Designing a minibinder for a Photobacterium MaoC-like domain-containing protein

The target, a MaoC-like domain-containing protein from Photobacterium: MTEPMTINTTITRQQSQLPSSLSLLAKASLKKGFKPLPPITVAIDGFVFDSQSVNRYNASCGLPHGALPLPFLFVATQPAQLLLLTHPDVSLKLLGMIHTHVSFHQHTPLEIAKPYDFRLNVVACSQTDKGMELELEGRFSVDGRCQASYRSRCLVRKPVSRRQSVPERKDVERESQAWTKLDTLPLTPKMARRYAAVSGDYNPIHLHWLTAKPFGFKAPIIHGMYSVARLFAAIDSPVSDVEFTFRRPAFLPSTAHLEAREGELRLLNHEGKPLVEAQYR

The starting binder: MDELLLEVLKKVKENSSDDALGVPAFPNYKFGKIPDDDELVVAYIFPYKIGNSILIKLFLVGDEVKPSAKVYDLSMDNEDIVKDVKKQLKKLQ

Computed backbone of the complex, before any changes:
């Protein structure tokens, strides 16, 4: 009997063996190609959320001290994500990769300083009309039972000339639904530098217009995951499921407007257009 | 850090594309500590191949940006370019 060829690569690391996010980001910038991701798994047994790192993240993002917020599950495992994407068998250009969606699910809230068995794997990767769409899943388990997980979707567009100008107006399907204004959030370059330091995400598109310009941005943009953290902080009840959809970049400096309605949150720019949308339960 | 910049320079010299190449981030943090907000500075390096030369743009990003640019001959050893880039970054600090 001939088994189908299975190319499932597992990268096993102790948490202390992870390279720095800076080193991995630089390696990611050298990746070339446009092929689907092979089935790669990153495995880290006994993964621990360090209390100092969590508290610094919380302070920068307006989250309660001592809490382990769901978005940090993604942020704390950024080195594992980059380790997967920089693997030698990966032939996918990562510069210009767009984070489109991230979701979190928890059966049991995770605890600071408690060990978890972490697994990161490729769930899907396929070429579409938009480019290469990929989805990664991170899971945190105790004794083989998943306690919490996240899914992250990204798009890598083909490295082509700027698209021709196309009327990109979406159909106006705006419903007359009541939203409650919760807050007005200033977004500044200094906030982005601080967030880079606590998250390890030093992508140059976030820090200065001179460092963002080579990537097609006329101004720096706030980290999408910073916006996610600020939306998450506005949820005043326990959450078992939350998902975030990235709609538009938020340029720096700017002001974002946080709004809520039953089971939903959003950040709007000054023109009232969505930057990030969230749904939770 | 030096090994990563050496690899980037090798790729730049071999590439005939005008695509943006990798940009290493070298934050100015003191020996594994994240500095206070006023001291947080991040260095970016953008190498470009132009004819028989490599243009390296440097940005030291803090509360203000300190830009620098220098052209190197394509024939210059990558290790010598790296040494000079590090010297230029120190001058910006």
């Amino acid at each position: 009997m001939t088994e189908p060829m299975t190319i499932n690569t597992t990268i096993t690391r102790q948490q202390s063996q992870l390279p720095s996010s800076l080193s991995l980001l630089a390696k990611a910038s050298l990746k070339k190609g446009f092929k689907p991701l092979p089935p790669i798994t990153v495995a880290i047994d006994g993964f621990v959320f360090d209390s100092q790192s969590v508290n610094r993240y919380n302070a920068s993002c307006g989250l309660p001290h001592g809490a382990l917020p769901l978005p940090f599950l993604f942020v704390a495992t950024q080195p594992a994500q980059l380790l997967l994407l920089t693997h030698p068998d990966v032939s996918l250009k990562l510069l210009g990769m767009i984070h489109t969606h991230v979701s979190f699910h928890q059966h049991t809230p995770l605890e600071i300083a408690k060990p978890y068995d972490f697994r990161l794997n490729v769930v899907a990767c396929s070429q579409t009309d938009k480019g290469m769409e990929l989805e990664l899943e991170g899971r945190f388990s105790v004794d083989g039972r998943c306690q919490a997980s996240y899914r992250s979707r990204c798009l890598v567009r083909k490295p082509v000339s700027r698209r021709q100008s196309v009327p990109e107006r979406k159909d106006v399907e705006r419903e007359s639904q009541a939203w409650t204004k919760l807050d007005t959030l200033p977004l500044t370059p200094k906030m982005a530098r601080r967030y880079a330091a606590v998250s390890g995400d030093y992508n140059p598109i976030h820090l200065h217009w001179l460092t963002a310009k080579p990537f097609g941005f006329k101004a720096p943009i706030i980290h999408g995951m910073y916006s996610v953290a600020r939306l998450f902080a506005a949820i005043d009840s326990p959450v078992s499921d939350v998902e975030f959809t990235f709609r538009r970049p938020a340029f720096l400096p700017s002001t974002a407007h946080l709004e809520a309605r039953e089971g939903e949150l959003r950040l709007l720019n000054h023109e009232g257009k969505p930057l990030v949308e969230a749904q939770y339960r | 850090m030096d090994e990563l910049l050496l690899e980037v320079l090798k790729k730049v010299k071999e590439n005939s594309s005008d695509d943006a190449l990798g940009v290493p981030a070298f934050p100015n943090y003191k020996f594994g500590k994240i500095p206070d907000d006023d001291e947080l500075v991040v260095a970016y390096i953008f190498p470009y191949k132009i004819g028989n030369s490599i243009l390296i743009k440097l940005f030291l990003v803090g509360d203000e940006v300190k830009p620098s640019a220098k052209v190197y001959d394509l024939s210059m050893d990558n290790e010598d370019i790296v040494k000079d880039v590090k010297k230029q970054l120190k001058k910006l600090q």

All structures and binding changes here are computed from predicted interfaces rather than measured.

The first variant takes binder Phe46 to Tyr and Val61 to Thr. Phe46 rests against target Pro204, Thr211, Pro214 and Phe215, while Val61 only grazes the target. Upon these replacements, the complex is predicted to form less readily, and no reliable pose emerges. Both add a hydroxyl, which may be costly to bury. The starting design remains the template, the best design so far.

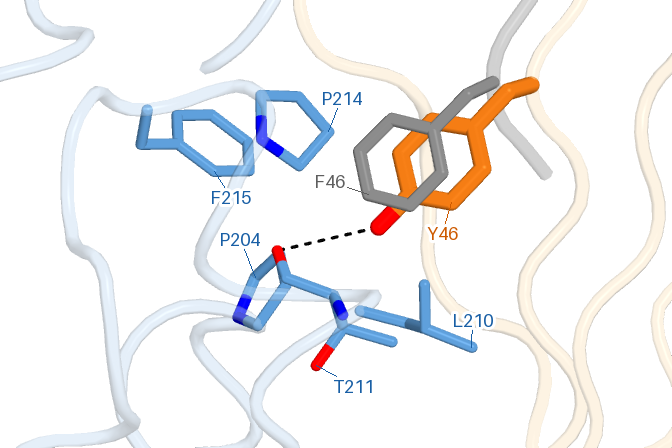
Phe46 to Tyr beside target Pro204, Thr211, Pro214 and Phe215, with the old side chain gray, the new one orange and the target's residues blue. Here and below, any dashes link polar atoms that lie close in one sampled model; the discussion ignores those that don't recur across predictions.

Next come Leu4 to Glu and Phe59 to Asn. Leu4 lies against target Ser23 and Ala26, and Phe59 covers target Leu210 and Thr211. The predicted effect is affinity-reducing. The binder's placement becomes uncertain, plausibly because polar groups make poor substitutes for nonpolar packing. The template stays.

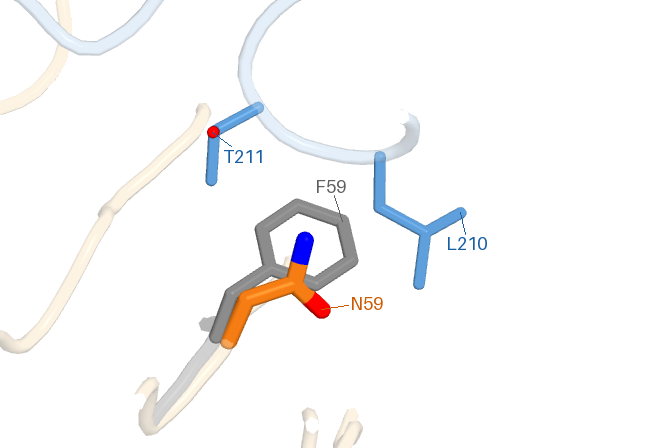
Phe59 to Asn, overlaid on the template's pose, with target Leu210 and Thr211.

Pro27 to Trp is paired with Val61 to Glu. Pro27 contacts target Leu22, and Val61 skims target Arg193, Leu207, His208 and Thr211. For this binder, predicted association is disfavored relative to the template. No dependable pose is found. The large indole may not fit, or the carboxylate may be poorly solvated beside Leu207.

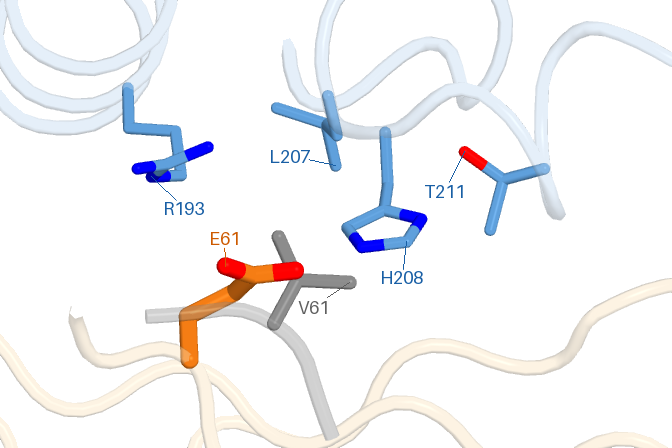
Val61 to Glu with target Arg193, Leu207, His208 and Thr211.

Another variant combines Ala20 to Tyr with Tyr44 to Phe. Ala20 brushes target Pro214. Tyr44 hydrogen-bonds to the backbone of target Tyr202 and leans on Pro204, Leu207 and Thr211. This variant is predicted to bind worse and has no well-defined pose. Phenylalanine lacks the hydroxyl for that bond, a plausible cost, though the added bulk at position 20 could also matter.

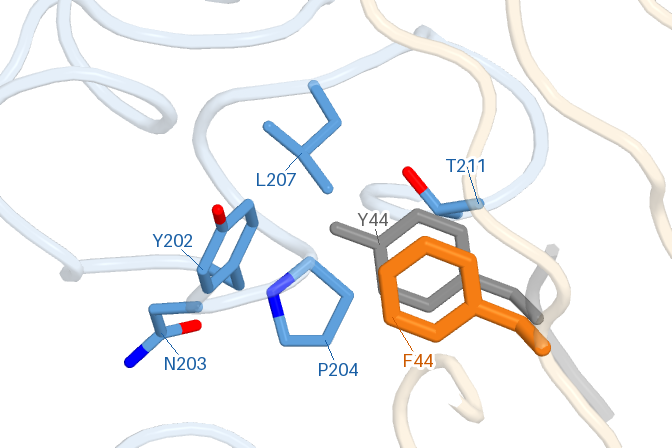
Tyr44 to Phe with target Tyr202, Pro204, Leu207 and Thr211.

Pro24 to Tyr, Leu40 to Asp, Phe46 to Ile and Phe59 to Gln arrive together. Pro24 grazes target Ala26, Leu40 meets target Arg193 and Ala197, and the phenylalanines flank target Thr211. Upon these replacements, the modelled complex forms less readily. The pose is unresolved. Losing both rings and a leucine probably removes too much nonpolar surface, but no single replacement can be blamed.

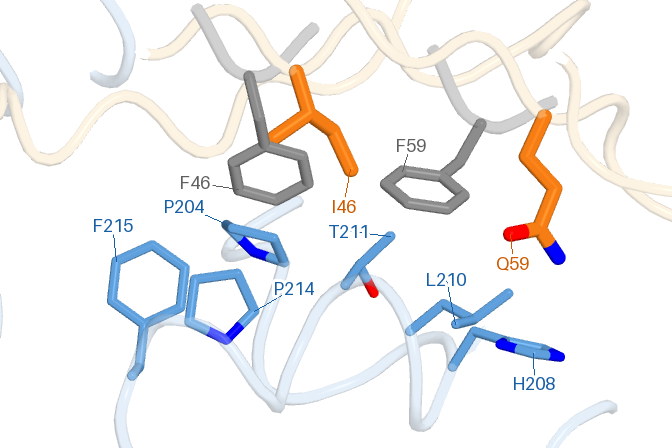
Phe46 to Ile and Phe59 to Gln, overlaid on the template's pose, with target Pro204, Leu210, Thr211, Pro214 and Phe215.

The next pair is Ala25 to Thr and Gly62 to Asp. Ala25 lightly touches target Leu22 and Tyr202, and the Gly62 backbone hydrogen-bonds to target Arg193. The computed verdict is affinity-reducing, with no trustworthy pose. Glycine allows backbone angles that other residues resist, so aspartate may distort the loop despite the attractive charge nearby.

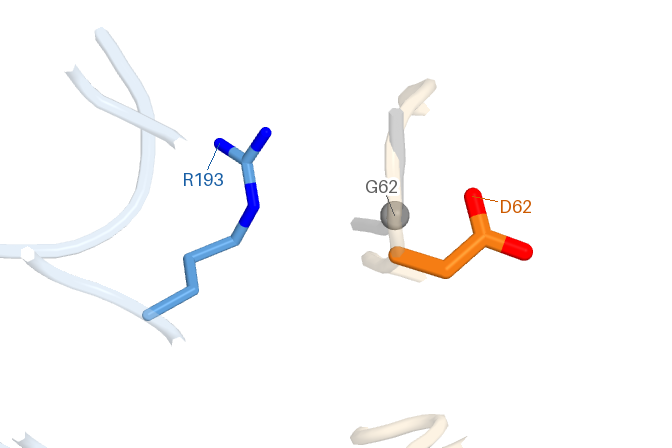
Gly62 to Asp with target Arg193.

Gly22 to Arg comes with Asp37 to Glu. Gly22 just reaches target Ser29, while Asp37 contacts target Lys190 and forms a salt bridge with Arg194. Predicted association is on par with the template, which is retained. The pose shifts: Arg22 grazes target Pro214, Glu37 has no lasting contact, and binder Asp63 loses its salt bridge to target Arg193. These bridges seem dispensable in the shifted pose.

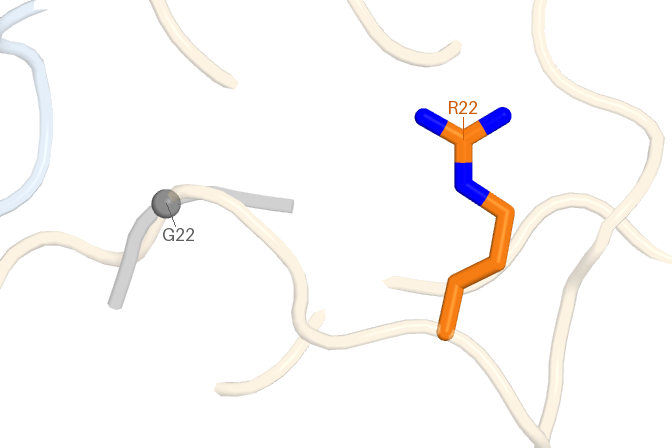
Gly22 to Arg, with the template overlaid on the variant's pose.

Ile34 to Asp is then combined with Gly62 to Asp. Ile34 sits against target Arg56 and Ala197, and Gly62 makes its backbone bond to target Arg193. The variant is expected to bind worse, and cannot be placed reliably. Gly62 to Asp is common to this setback and an earlier one, which makes it suspect, though stripping Ile34 of its nonpolar surface could also hurt.

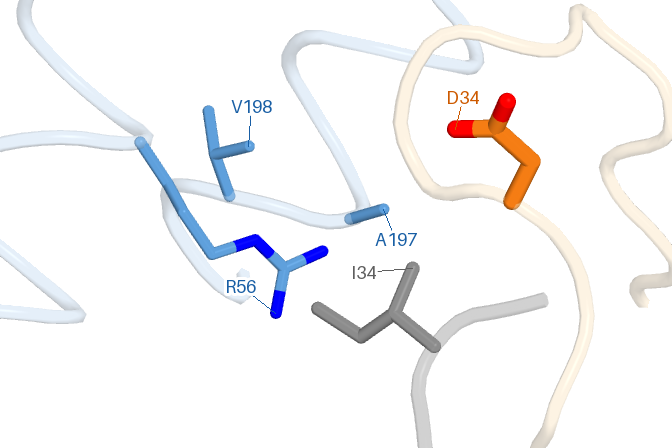
Ile34 to Asp, overlaid on the template's pose, with target Arg56, Ala197 and Val198.

Now Ala20 to Ile joins Pro67 to Lys. Ala20 has only its faint contact with target Pro214, and Pro67 has no steady partner. Upon these replacements, the complex is predicted to form more readily, and this variant becomes the template. Ile20 settles against target Lys32, and Lys67 brushes target Leu210. Packing along the lysine's hydrocarbon stem may help offset losses elsewhere, including binder Asp37's salt bridge.

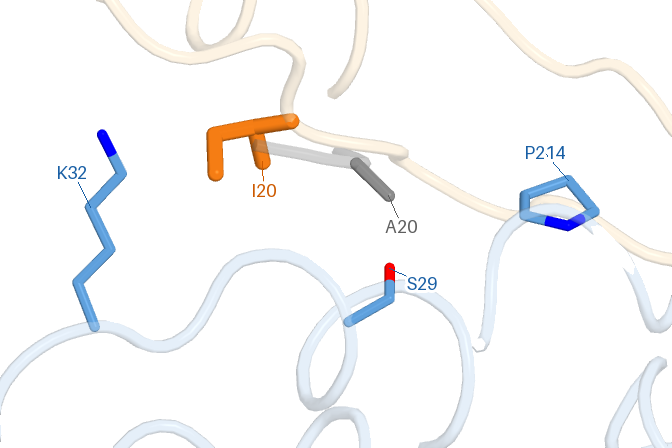
Ala20 to Ile with target Ser29, Lys32 and Pro214.

Leu21 to Ile is tried with Phe26 to Tyr. Leu21 contacts target Pro214 and Phe215 and makes a backbone hydrogen bond to Ser29, while Phe26 grazes target Leu22. The pair is predicted to be affinity-enhancing and is carried forward. Ile21 now meets target Leu30, and Tyr26 has no steady contact. Binder Gly22 takes over the bond to Ser29, and binder Asp63 pairs with target Lys190, so the benefit may come from a subtle resettling.

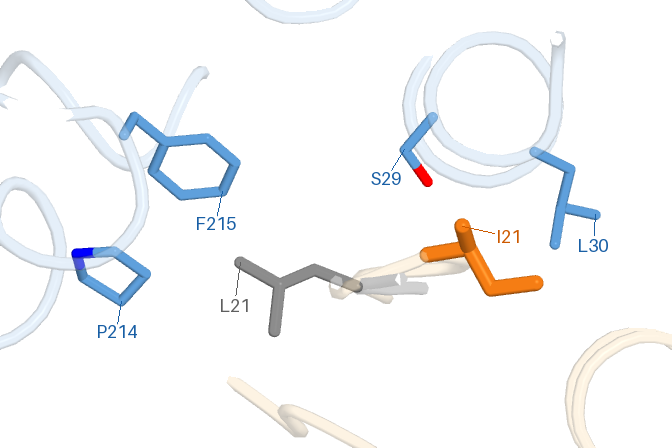
Leu21 to Ile with target Ser29, Leu30, Pro214 and Phe215.

The following variant carries Leu4 to Glu, Lys11 to Asp, Pro24 to Leu and Ala25 to Val. Leu4 contacts target Ser23 and Ala26, Lys11 contacts target Leu30, and Pro24 and Ala25 make only glancing contacts. Predicted association is favored over the template, so all four are adopted. Glu4 keeps Ser23 and Asp11 keeps Leu30. Leu24 now presses on target Ala26, and Val25 on target Leu22, Leu25 and Tyr202, so fuller nonpolar packing is a likely contributor. Glu4 is tolerated here, which points toward Phe59 to Asn as the earlier problem.

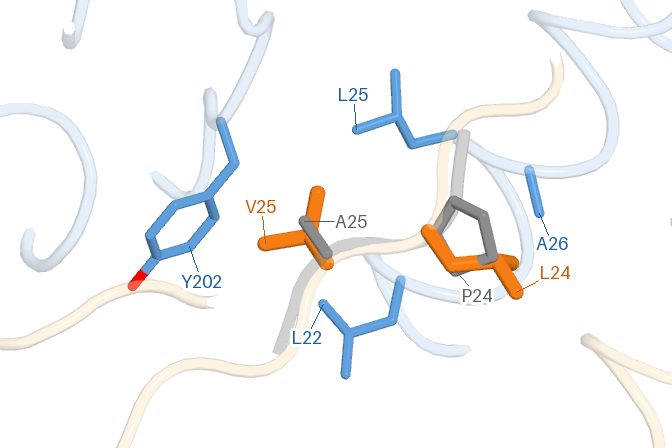
Ala25 to Val and Pro24 to Leu with target Leu22, Leu25, Ala26 and Tyr202.

Tyr29 to Val and Pro47 to Val alter binder residues with no steady target contact. The variant is predicted to bind better and becomes the template. Neither valine gains a partner, and the salt bridges from binder Asp38 and Asp63 to target Lys190 disappear. The contacts do not explain this result.

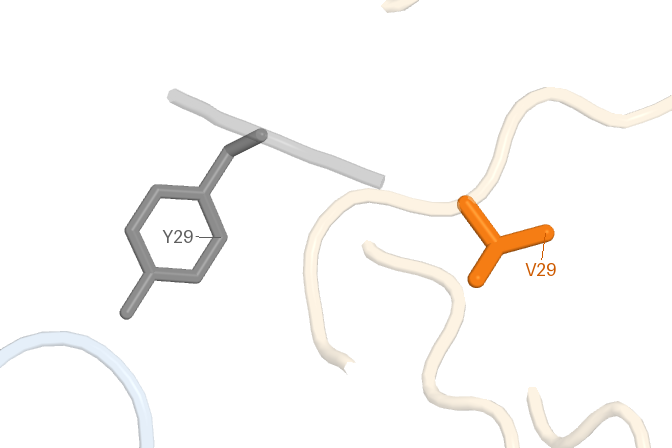
Tyr29 to Val, with the template overlaid on the variant's pose.

Ile21 to Met, Val23 to Ala, Leu40 to Tyr and Tyr44 to His follow. On the target, Ile21 touches Phe215, Val23 touches Ser29 and Pro204, Leu40 touches Arg193 and Arg194, and Tyr44 bonds to the Tyr202 backbone. Upon these replacements, the modelled complex forms far less readily, so the template stands. Met21 adds contact with Pro214, but Ala23 loses its packing and Tyr40 drops a backbone bond to Arg193. His44 keeps its neighbors without the Tyr202 bond, perhaps because it is too short. These losses may add up.

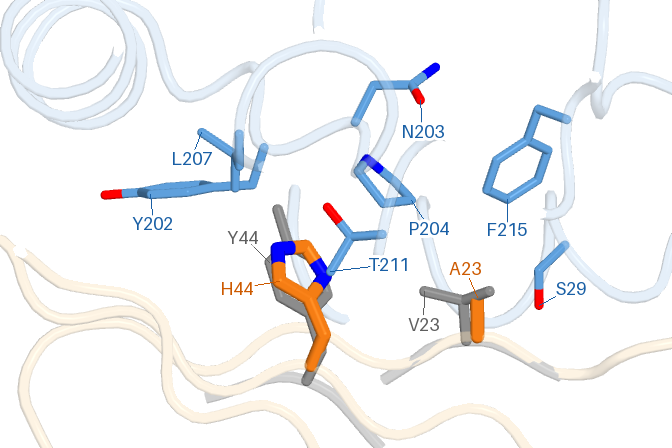
Tyr44 to His and Val23 to Ala with target Ser29, Tyr202, Pro204, Leu207 and Thr211.

Lys33 to Glu and Met76 to Glu change binder loop residues that lack steady target contacts. The predicted effect is affinity-enhancing, and both are kept. Glu76 still has no partner, while Glu33 grazes target Arg56. Binder Gly32 gains a backbone bond to Arg56, and binder Ile34 settles on target Ala197 and Val198. Reversing the charge beside an arginine may let this loop approach more closely.

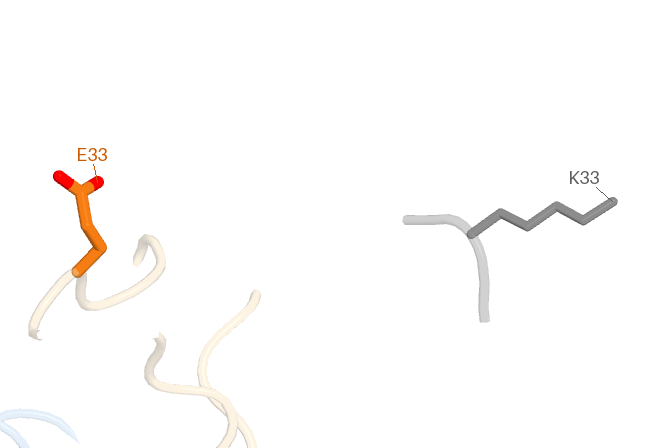
Lys33 to Glu, with the template overlaid on the variant's pose.

This last variant is the best overall, with a confidently modelled interface and far better predicted binding than the start.

Its sequence: MDEELLEVLKDVKENSSDDIIGVLVYPNVKFGEIPDDDELVVAYIFVYKIGNSILIKLFLVGDEVKKSAKVYDLSEDNEDIVKDVKKQLKKLQ

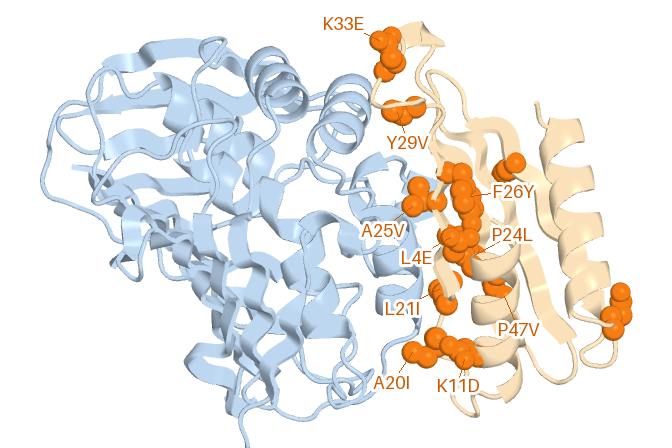
The whole final complex, with the target pale blue, the binder pale orange and side chains that differ from the start as orange spheres.

The predictions favor a binder that covers the target's nonpolar patches, although no replacement was tested alone. Binder Tyr44, Phe46 and Phe59 supply aromatic rings across target Pro204, Leu207, Leu210, Thr211, Pro214 and Phe215, with Tyr44 also bonding to the Tyr202 backbone. Aliphatic side chains suit binder positions 20, 21, 23, 24 and 25, chiefly along the target helix from Leu22 to Leu30. They also suit positions 34 and 40 near target Ala197, and 61 near target Leu207.

Around these patches, the predictions favor acidic binder residues facing the target's basic ones: Asp19 at Lys93, Asp37 at Arg194, Asp63 at Lys190 and Arg193, and perhaps Glu33 near Arg56. Individual salt bridges come and go, so they appear secondary to packing. The changes to avoid, on these predictions, are replacing the three aromatic residues, shrinking Val23, putting polar groups at 34, 40 or 61, and giving Gly62 an aspartate side chain.